Client: The target is the ribosome assembly RNA-binding protein YhbY from Gammaproteobacteria.

Target sequence: MSLQARERRNLRRVGHHLDPVVTIGDGGVSDGVIAETNRALKDHELIKVRLPAVEREDRRALADALCAACRAELVQSIGRIVLIYRAAAEPDPNKSNVLRHQLAR

Starting nanobody, numbered sequentially: QVQLQESGGGLVQAGGSLKLSCTASGLTDSIGTMGWFRQIARKKREFVASILVIGGYPNYLDSVKGRFIISRDDAKNTLYLQMNSLKPEDTAVYYCAARRAYSVSKKEEYFDYWGQGTQVTVSS

Modelled complex:
Amino acid sequence: MSLQARERRNLRRVGHHLDPVVTIGDGGVSDGVIAETNRALKDHELIKVRLPAVEREDRRALADALCAACRAELVQSIGRIVLIYRAAAEPDPNKSNVLRHQLAR
Amino acid sequence: QVQLQESGGGLVQAGGSLKLSCTASGLTDSIGTMGWFRQIARKKREFVASILVIGGYPNYLDSVKGRFIISRDDAKNTLYLQMNSLKPEDTAVYYCAARRAYSVSKKEEYFDYWGQGTQVTVSS
Repeated sequence: MSLQARERRNLRRVGHHLDPVVTIGDGGVSDGVIAETNRALKDHELIKVRLPAVEREDRRALADALCAACRAELVQSIGRIVLIYRAAAEPDPNKSNVLRHQLAR
Repeated sequence: QVQLQESGGGLVQAGGSLKLSCTASGLTDSIGTMGWFRQIARKKREFVASILVIGGYPNYLDSVKGRFIISRDDAKNTLYLQMNSLKPEDTAVYYCAARRAYSVSKKEEYFDYWGQGTQVTVSS
């Protein structure tokens, strides 16, 4: 599912202050990383992931592979951090970064 | 639990071309990266090229960039290495390798599965 430009801008705003909850190290995007990322997306819908210290094109390729494996959208990439999104079927207002942001307003 | 079988090696004149193939079988669903290494004489295996199974992103040894092209046929679970403009220094045993993660690492220690190797000999 592709995000529209307005949706993408809103998600960038919501995600601005998030801390990474998944780190990809020298081992790359393993089954364990995919499972951890899927759990975080199910819980939070919008998360930051830290990529390894490799060349920019390599980092983008790993981010694209992660997003494809997790059926997530890449919202933003700054340095070694990517912001990714996958809507939950029934988001939990206590865990979803999107719903928590709306409620805190 | 993954078997890799190389083919396509042989003898070729300098400046010529060869295309190597590697067919993966067994529990291939978890393979995230495939690649080629080569071994000259009794030296450590040298990274040649790799490709991410998702997206097809390639990496190359600097000395083969522009001459070698890695590719993959997903439907056939087959990895290819098109080797053009071959030089005598490319003479080696070429090994197919695979890894369970999507990775850009060039280190042989990160690859989980290996083929038996196929000899490539480039004559002057």

Consultant: Every structure and effect here is predicted, and none comes from a binding measurement.

Client: The first step is L52V+Y110E in the binder. What happens?

Consultant: L52 in CDR2 rests on target A61, while Y110 in CDR3 grazes target D26. The pair is expected to hurt badly. No reliable binding pose emerges, so causes are guesses: valine may fall short of the target helix, and glutamate may repel D26.

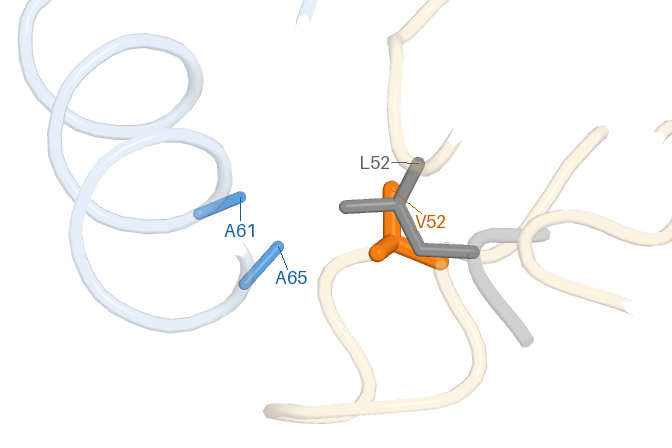
L52V with target A61 and A65; in close-ups the old side chain is gray, the new one orange and target residues blue. Dashes in these pictures mark polar contacts in a single prediction; the text counts only contacts that most of the models share.

Client: What about L52F+Y102R?

Consultant: L52 meets target A61. Y102 in CDR3 lies against target V29 and A65, and shares a backbone hydrogen bond with V29. These mutations are expected to hurt greatly, leaving the binder's placement uncertain. Arginine's charge plausibly suits that nonpolar patch poorly, though its effect isn't isolated.

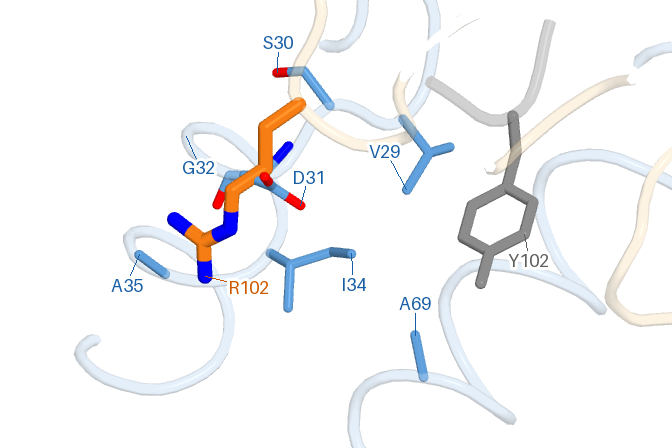
Y102R with target V29, I34 and A69.

Client: And N59H+V104R?

Consultant: N59 brushes target D58, and V104 nestles among target V54, D58 and L62. This step is expected to hurt severely. With no dependable model of the complex, I can't tell whether the histidine, the much longer arginine or their combination is responsible.

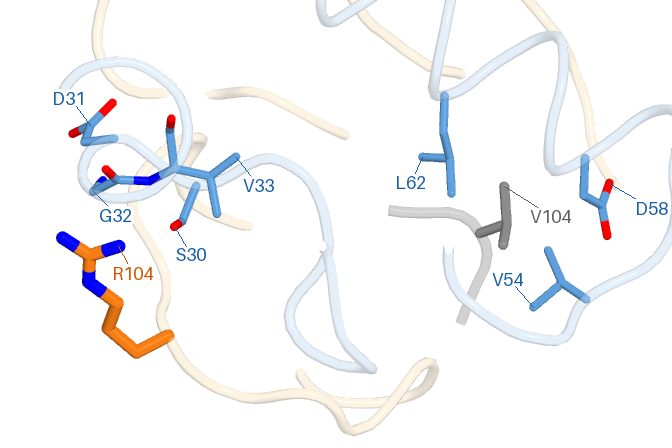
V104R with target V54, D58 and L62.

Client: How does R99A+Y102W fare?

Consultant: R99 hydrogen-bonds to the backbone of target G27, and Y102 covers target V29 and A65. The change is expected to hurt. Tryptophan keeps the tyrosine's contacts and adds target I34 and A69, but alanine makes no lasting contact. Losing the G27 bond may outweigh the added packing, or the larger ring may fit less comfortably.

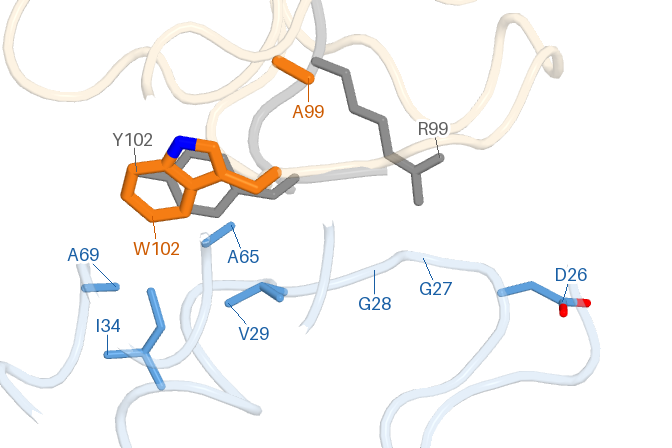
R99A+Y102W with target G27, V29, I34, A65 and A69.

Client: What if the pairing is Y102W+Y110K?

Consultant: That replaces the tyrosine on target V29 and A65 and the one skimming target D26. It is expected to hurt a great deal, and no trustworthy pose results. Lysine could in principle complement D26, but a nearby opposite charge is no guarantee of a better design.

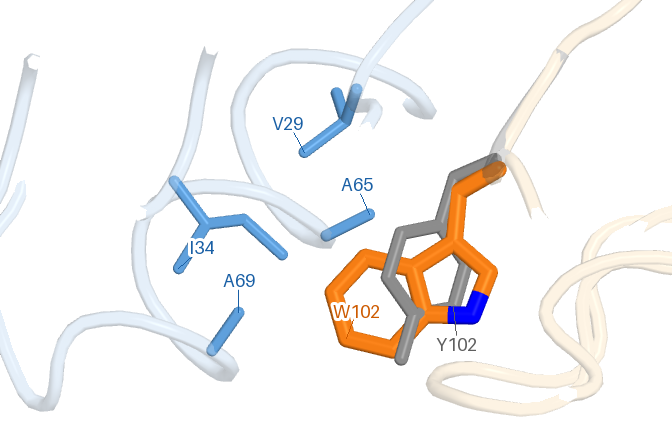
Y102W with target V29, I34, A65 and A69.

Client: What does L52P+Y110F do?

Consultant: L52 sits on target A61, with Y110 at the fringe by target D26. Expect this to hurt heavily. The binder finds no convincing position. Proline restricts the backbone and lacks an amide hydrogen, so it may distort CDR2, although the lost tyrosine hydroxyl could also matter.

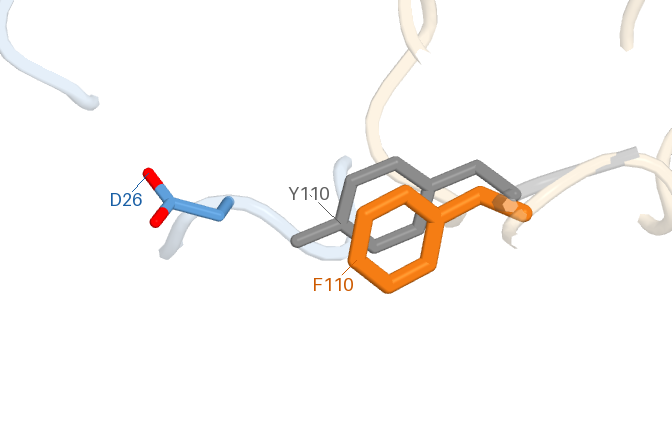
Y110F with target D26.

Client: How about Y57V+N59Y?

Consultant: Binder Y57 lies across target E57, D58 and A61, hydrogen-bonding to both the side chain and backbone of D58, which N59 just reaches. Together the mutations are expected to hurt sharply. The pose is unresolved. Valine cannot supply those side-chain hydrogen bonds, and a ring at 59 apparently doesn't compensate.

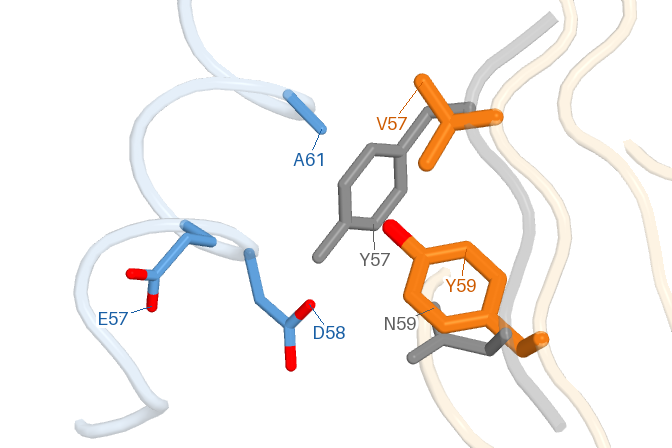
Y57V+N59Y with target E57, D58 and A61.

Client: And I54L+Y102R?

Consultant: I54 in CDR2 leans on target A68 and A69, and Y102 on target V29 and A65. This is expected to hurt badly, with no credible complex. Both variants carrying R102 fare alike, which suggests that charge is unwelcome there, though each includes another mutation.

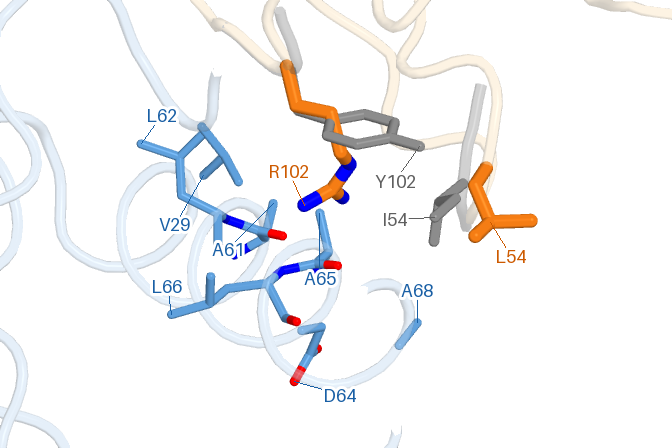
I54L+Y102R with target V29, A65 and A68.

Client: What comes of L52F+S103A?

Consultant: L52 contacts target A61, and S103 lightly touches target D26 and L62. The expected effect is neutral, so the starting design remains the template. F52 spreads over target A61, L62 and A65, while A103 stays marginal. However, binder I54 loses target A68 and binder V104 loses target L62, so the ring may simply trade one contact for another.

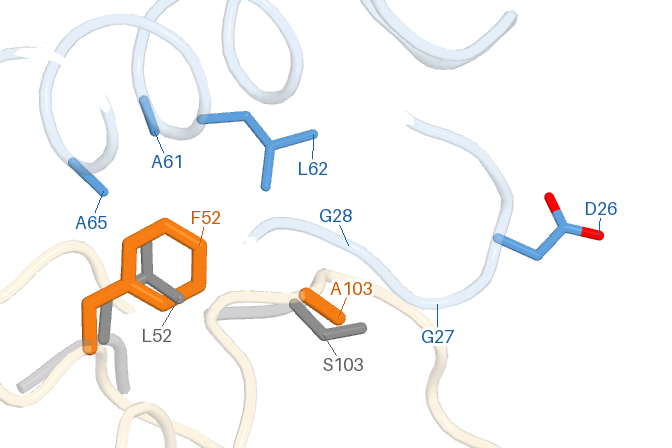
L52F+S103A with target D26, A61, L62 and A65.

Client: Where does I54T+Y57E lead?

Consultant: I54 rests against target A68 and A69, and Y57 hydrogen-bonds to target D58. The combination is expected to hurt greatly. There is no reliable pose to inspect, but glutamate would probably face the target's acidic E57 and D58, while threonine would bring polarity to a nonpolar contact.

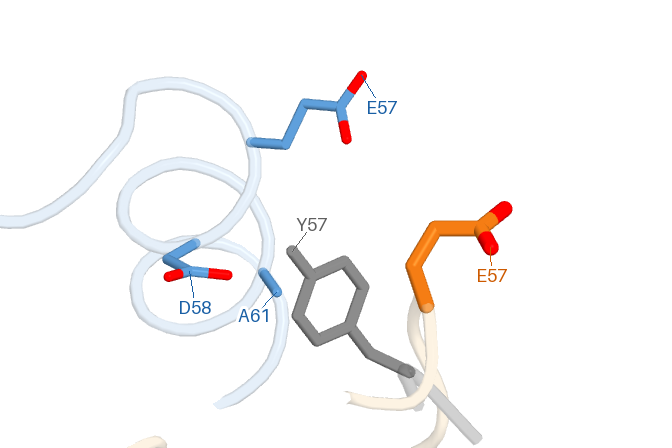
Y57E with target E57, D58 and A61.

Client: What about N59D+Y102F?

Consultant: N59 borders target D58, and Y102 sits on target V29 and A65. This step is expected to hurt severely. Phenylalanine preserves the packing and backbone bond, but D59 puts negative charge beside target D58, and binder Y57 loses its bond to that residue's backbone. Repulsion is the likelier cause.

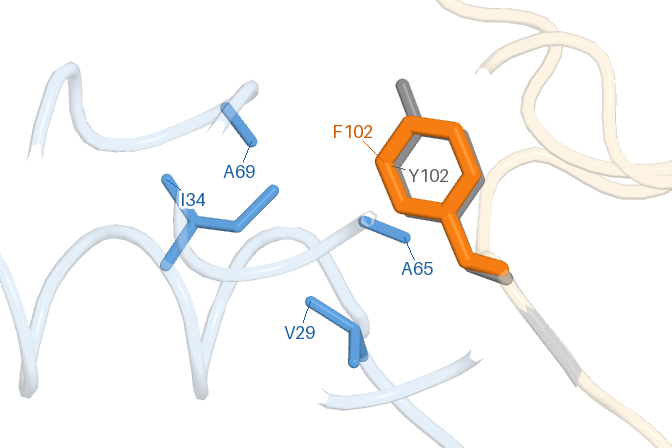
Y102F with target V29, I34, A65 and A69.

Client: And R99Y+V104R?

Consultant: R99 bonds to the backbone of target G27, and V104 touches target V54, D58 and L62. They are expected neither to help nor to hurt when changed together, and the template stays. Y99 keeps the bond and rests on G27. R104 forms salt bridges with target E57 and D58, while binder Y57 gives up its D58 bonds for one to target D64. The gains and losses may cancel.

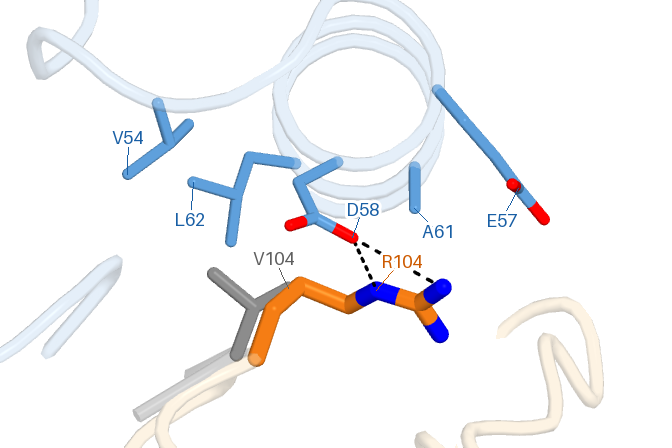
V104R with target V54, E57, D58, A61 and L62.

Client: How does V53T+Y102F do?

Consultant: V53 in CDR2 has no stable target contact, while Y102 covers target V29 and A65. The pair is expected to help, and it becomes the template. T53 also stays off the target and F102 keeps the same partners, so contacts don't explain the gain. Shedding the hydroxyl may suit the nonpolar patch, or threonine may steady CDR2. It also points to N59D as the likely problem in N59D+Y102F.

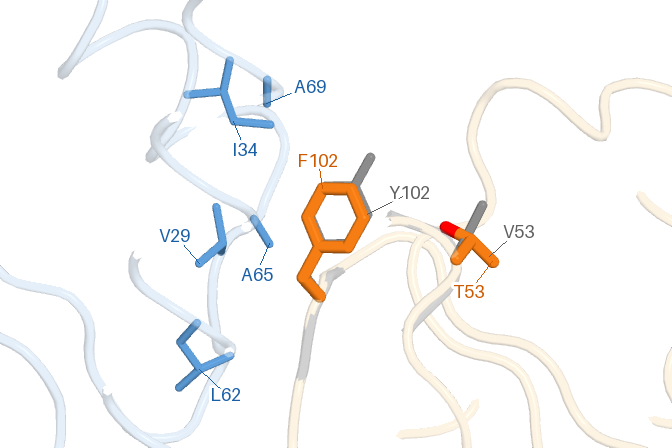
V53T+Y102F with target V29, I34, L62, A65 and A69.

Client: On that template, what does Y57A+V104M do?

Consultant: Y57 spans target E57, D58 and A61, and V104 meets target V54, D58 and L62. Replacing both is expected to hurt a lot. Alanine scarcely reaches A61, and methionine retains D58 and L62 but loses V54. Stripping away the tyrosine's packing and hydrogen bonds probably contributes.

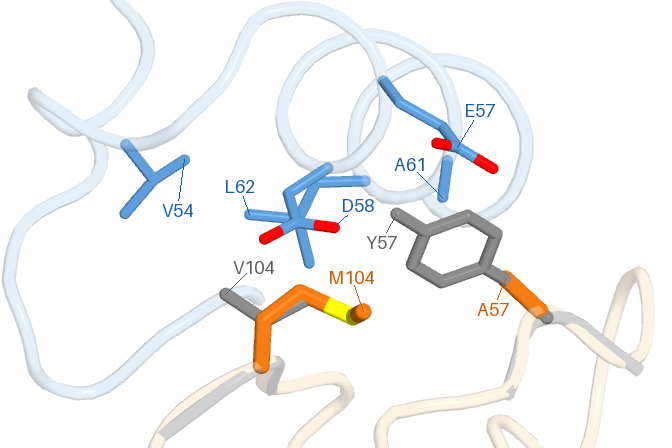
Y57A+V104M with target V54, E57, D58, A61 and L62.

Client: What about Y57K+P58T?

Consultant: Y57 hydrogen-bonds to target D58, whereas binder P58 makes no persistent contact. Little change is expected, and neither mutation is kept. Lysine lies along target E57 and A61 and forms a salt bridge with D58, which plausibly substitutes for the tyrosine's interactions.

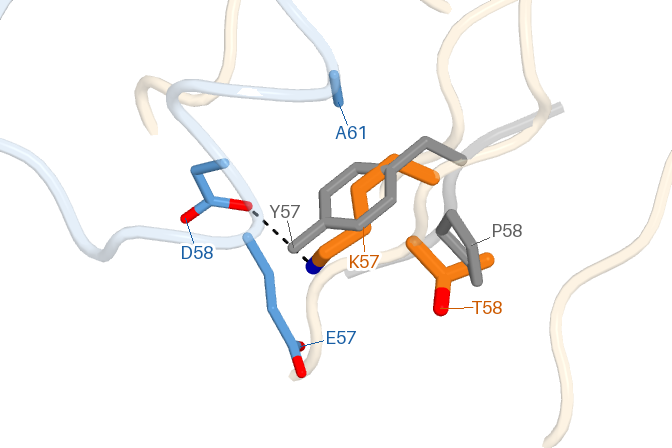
Y57K+P58T with target E57, D58 and A61.

Client: And Y57F+F102I?

Consultant: Y57 bonds to target D58, and F102 rests on target V29 and A65. This is expected to hurt. F57 keeps the packing without the hydrogen bonds, I102 holds the same partners, and binder I54 slips off target A68. The missing hydroxyl at 57 or the missing ring at 102 could be responsible.

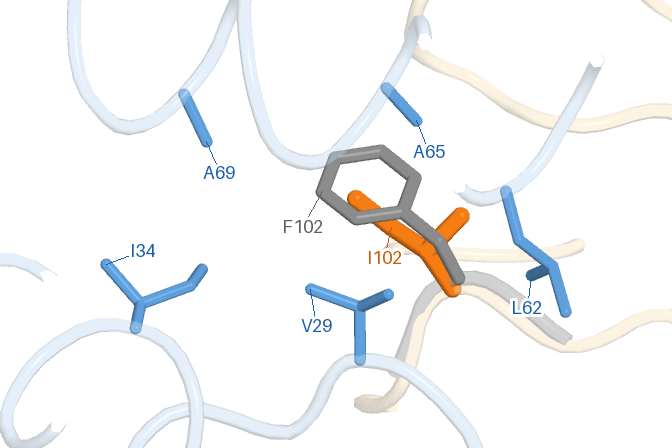
F102I with target V29, I34, L62, A65 and A69.

Client: What happens with Y57H+S105N?

Consultant: Y57 lies over target E57, D58 and A61, while S105 in CDR3 has no steady partner. These mutations are expected to help, and both join the template. Histidine retains the packing and a hydrogen bond to the D58 side chain, and N105 adds one to the backbone of target D26. That extra hold on the target loop may explain the gain, though the mutations aren't separated.

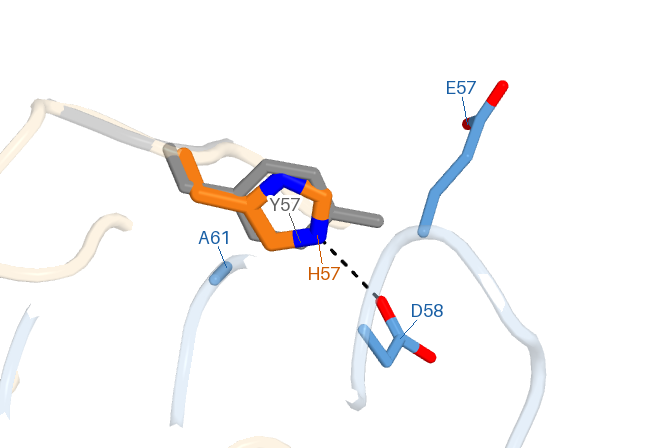
Y57H with target E57, D58 and A61.

Client: How about A101M+V104R?

Consultant: A101 sits against target S30, and V104 against target V54, D58 and L62. The step is expected to hurt badly, with no well-defined pose. Methionine may crowd S30. Arginine at 104 is tolerated alongside R99Y, so any cost it carries probably depends on its surroundings.

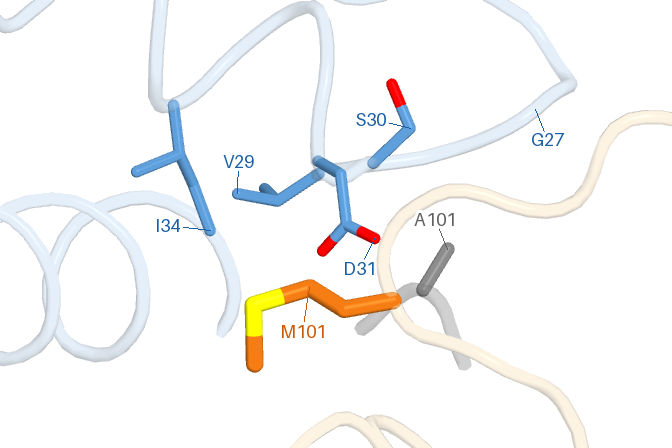
A101M with target V29, S30 and D31.

Client: And I54V+E108A?

Consultant: I54 now contacts target A65 and A68, and E108 has no consistent contact. The expected result is essentially unchanged, so the template stands. The shorter valine only skims those alanines, A108 stays clear, and binder Y110 gains contact with target G27, perhaps offsetting the looser fit.

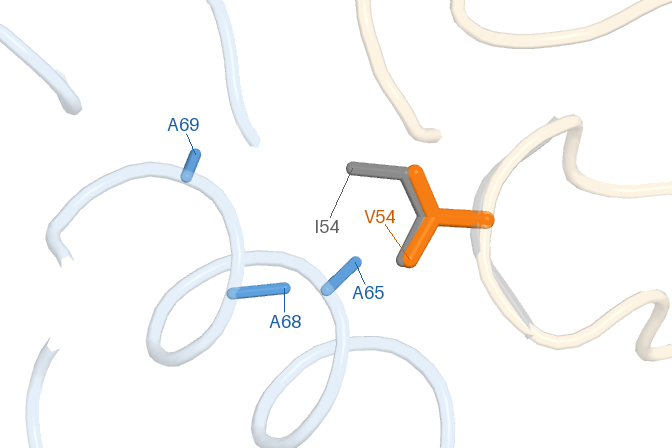
I54V with target A65, A68 and A69.

Client: Which design is best overall?

Consultant: The one carrying V53T+Y57H+Y102F+S105N, which together are expected to help relative to the start. Its interface is confidently predicted.

Final sequence: QVQLQESGGGLVQAGGSLKLSCTASGLTDSIGTMGWFRQIARKKREFVASILTIGGHPNYLDSVKGRFIISRDDAKNTLYLQMNSLKPEDTAVYYCAARRAFSVNKKEEYFDYWGQGTQVTVSS

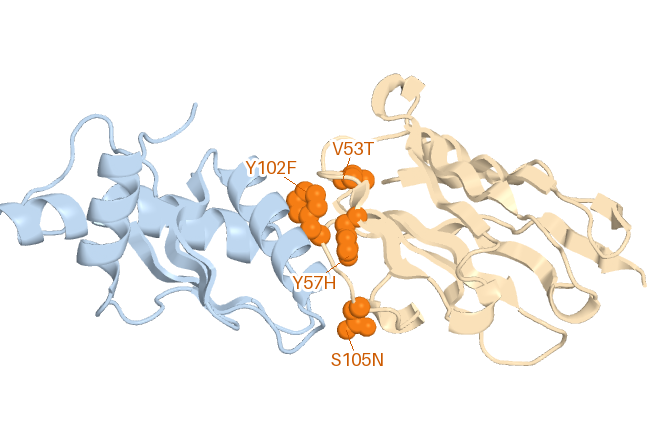
The final complex, with the target pale blue, the binder pale orange and side chains that differ from the start as orange spheres.

Client: What does this target want from a binder?

Consultant: The predictions favor nonpolar packing bordered by hydrogen bonds. At binder 102 they favor phenylalanine over target V29 and A65, with its backbone bonded to V29. Binder L52, I54 and V104 extend the hydrophobic contact along the target helix. Position 57 appears to need a side chain that both packs and offers target D58 a polar partner: histidine, tyrosine or lysine. Neutral N59 also bonds to D58 in the final design.

Along the target loop and the adjoining helix, they favor hydrogen bonds from binder R99 and N105 to the backbone of G27 and D26, a small A101 against target S30, and a salt bridge from R100 to target D31.

They disfavor acids at binder 57, 59 or 110, small or purely nonpolar residues at 57, valine or proline at 52, and arginine or tryptophan at 102. Since the mutations all come in pairs, these preferences for individual positions remain inferences.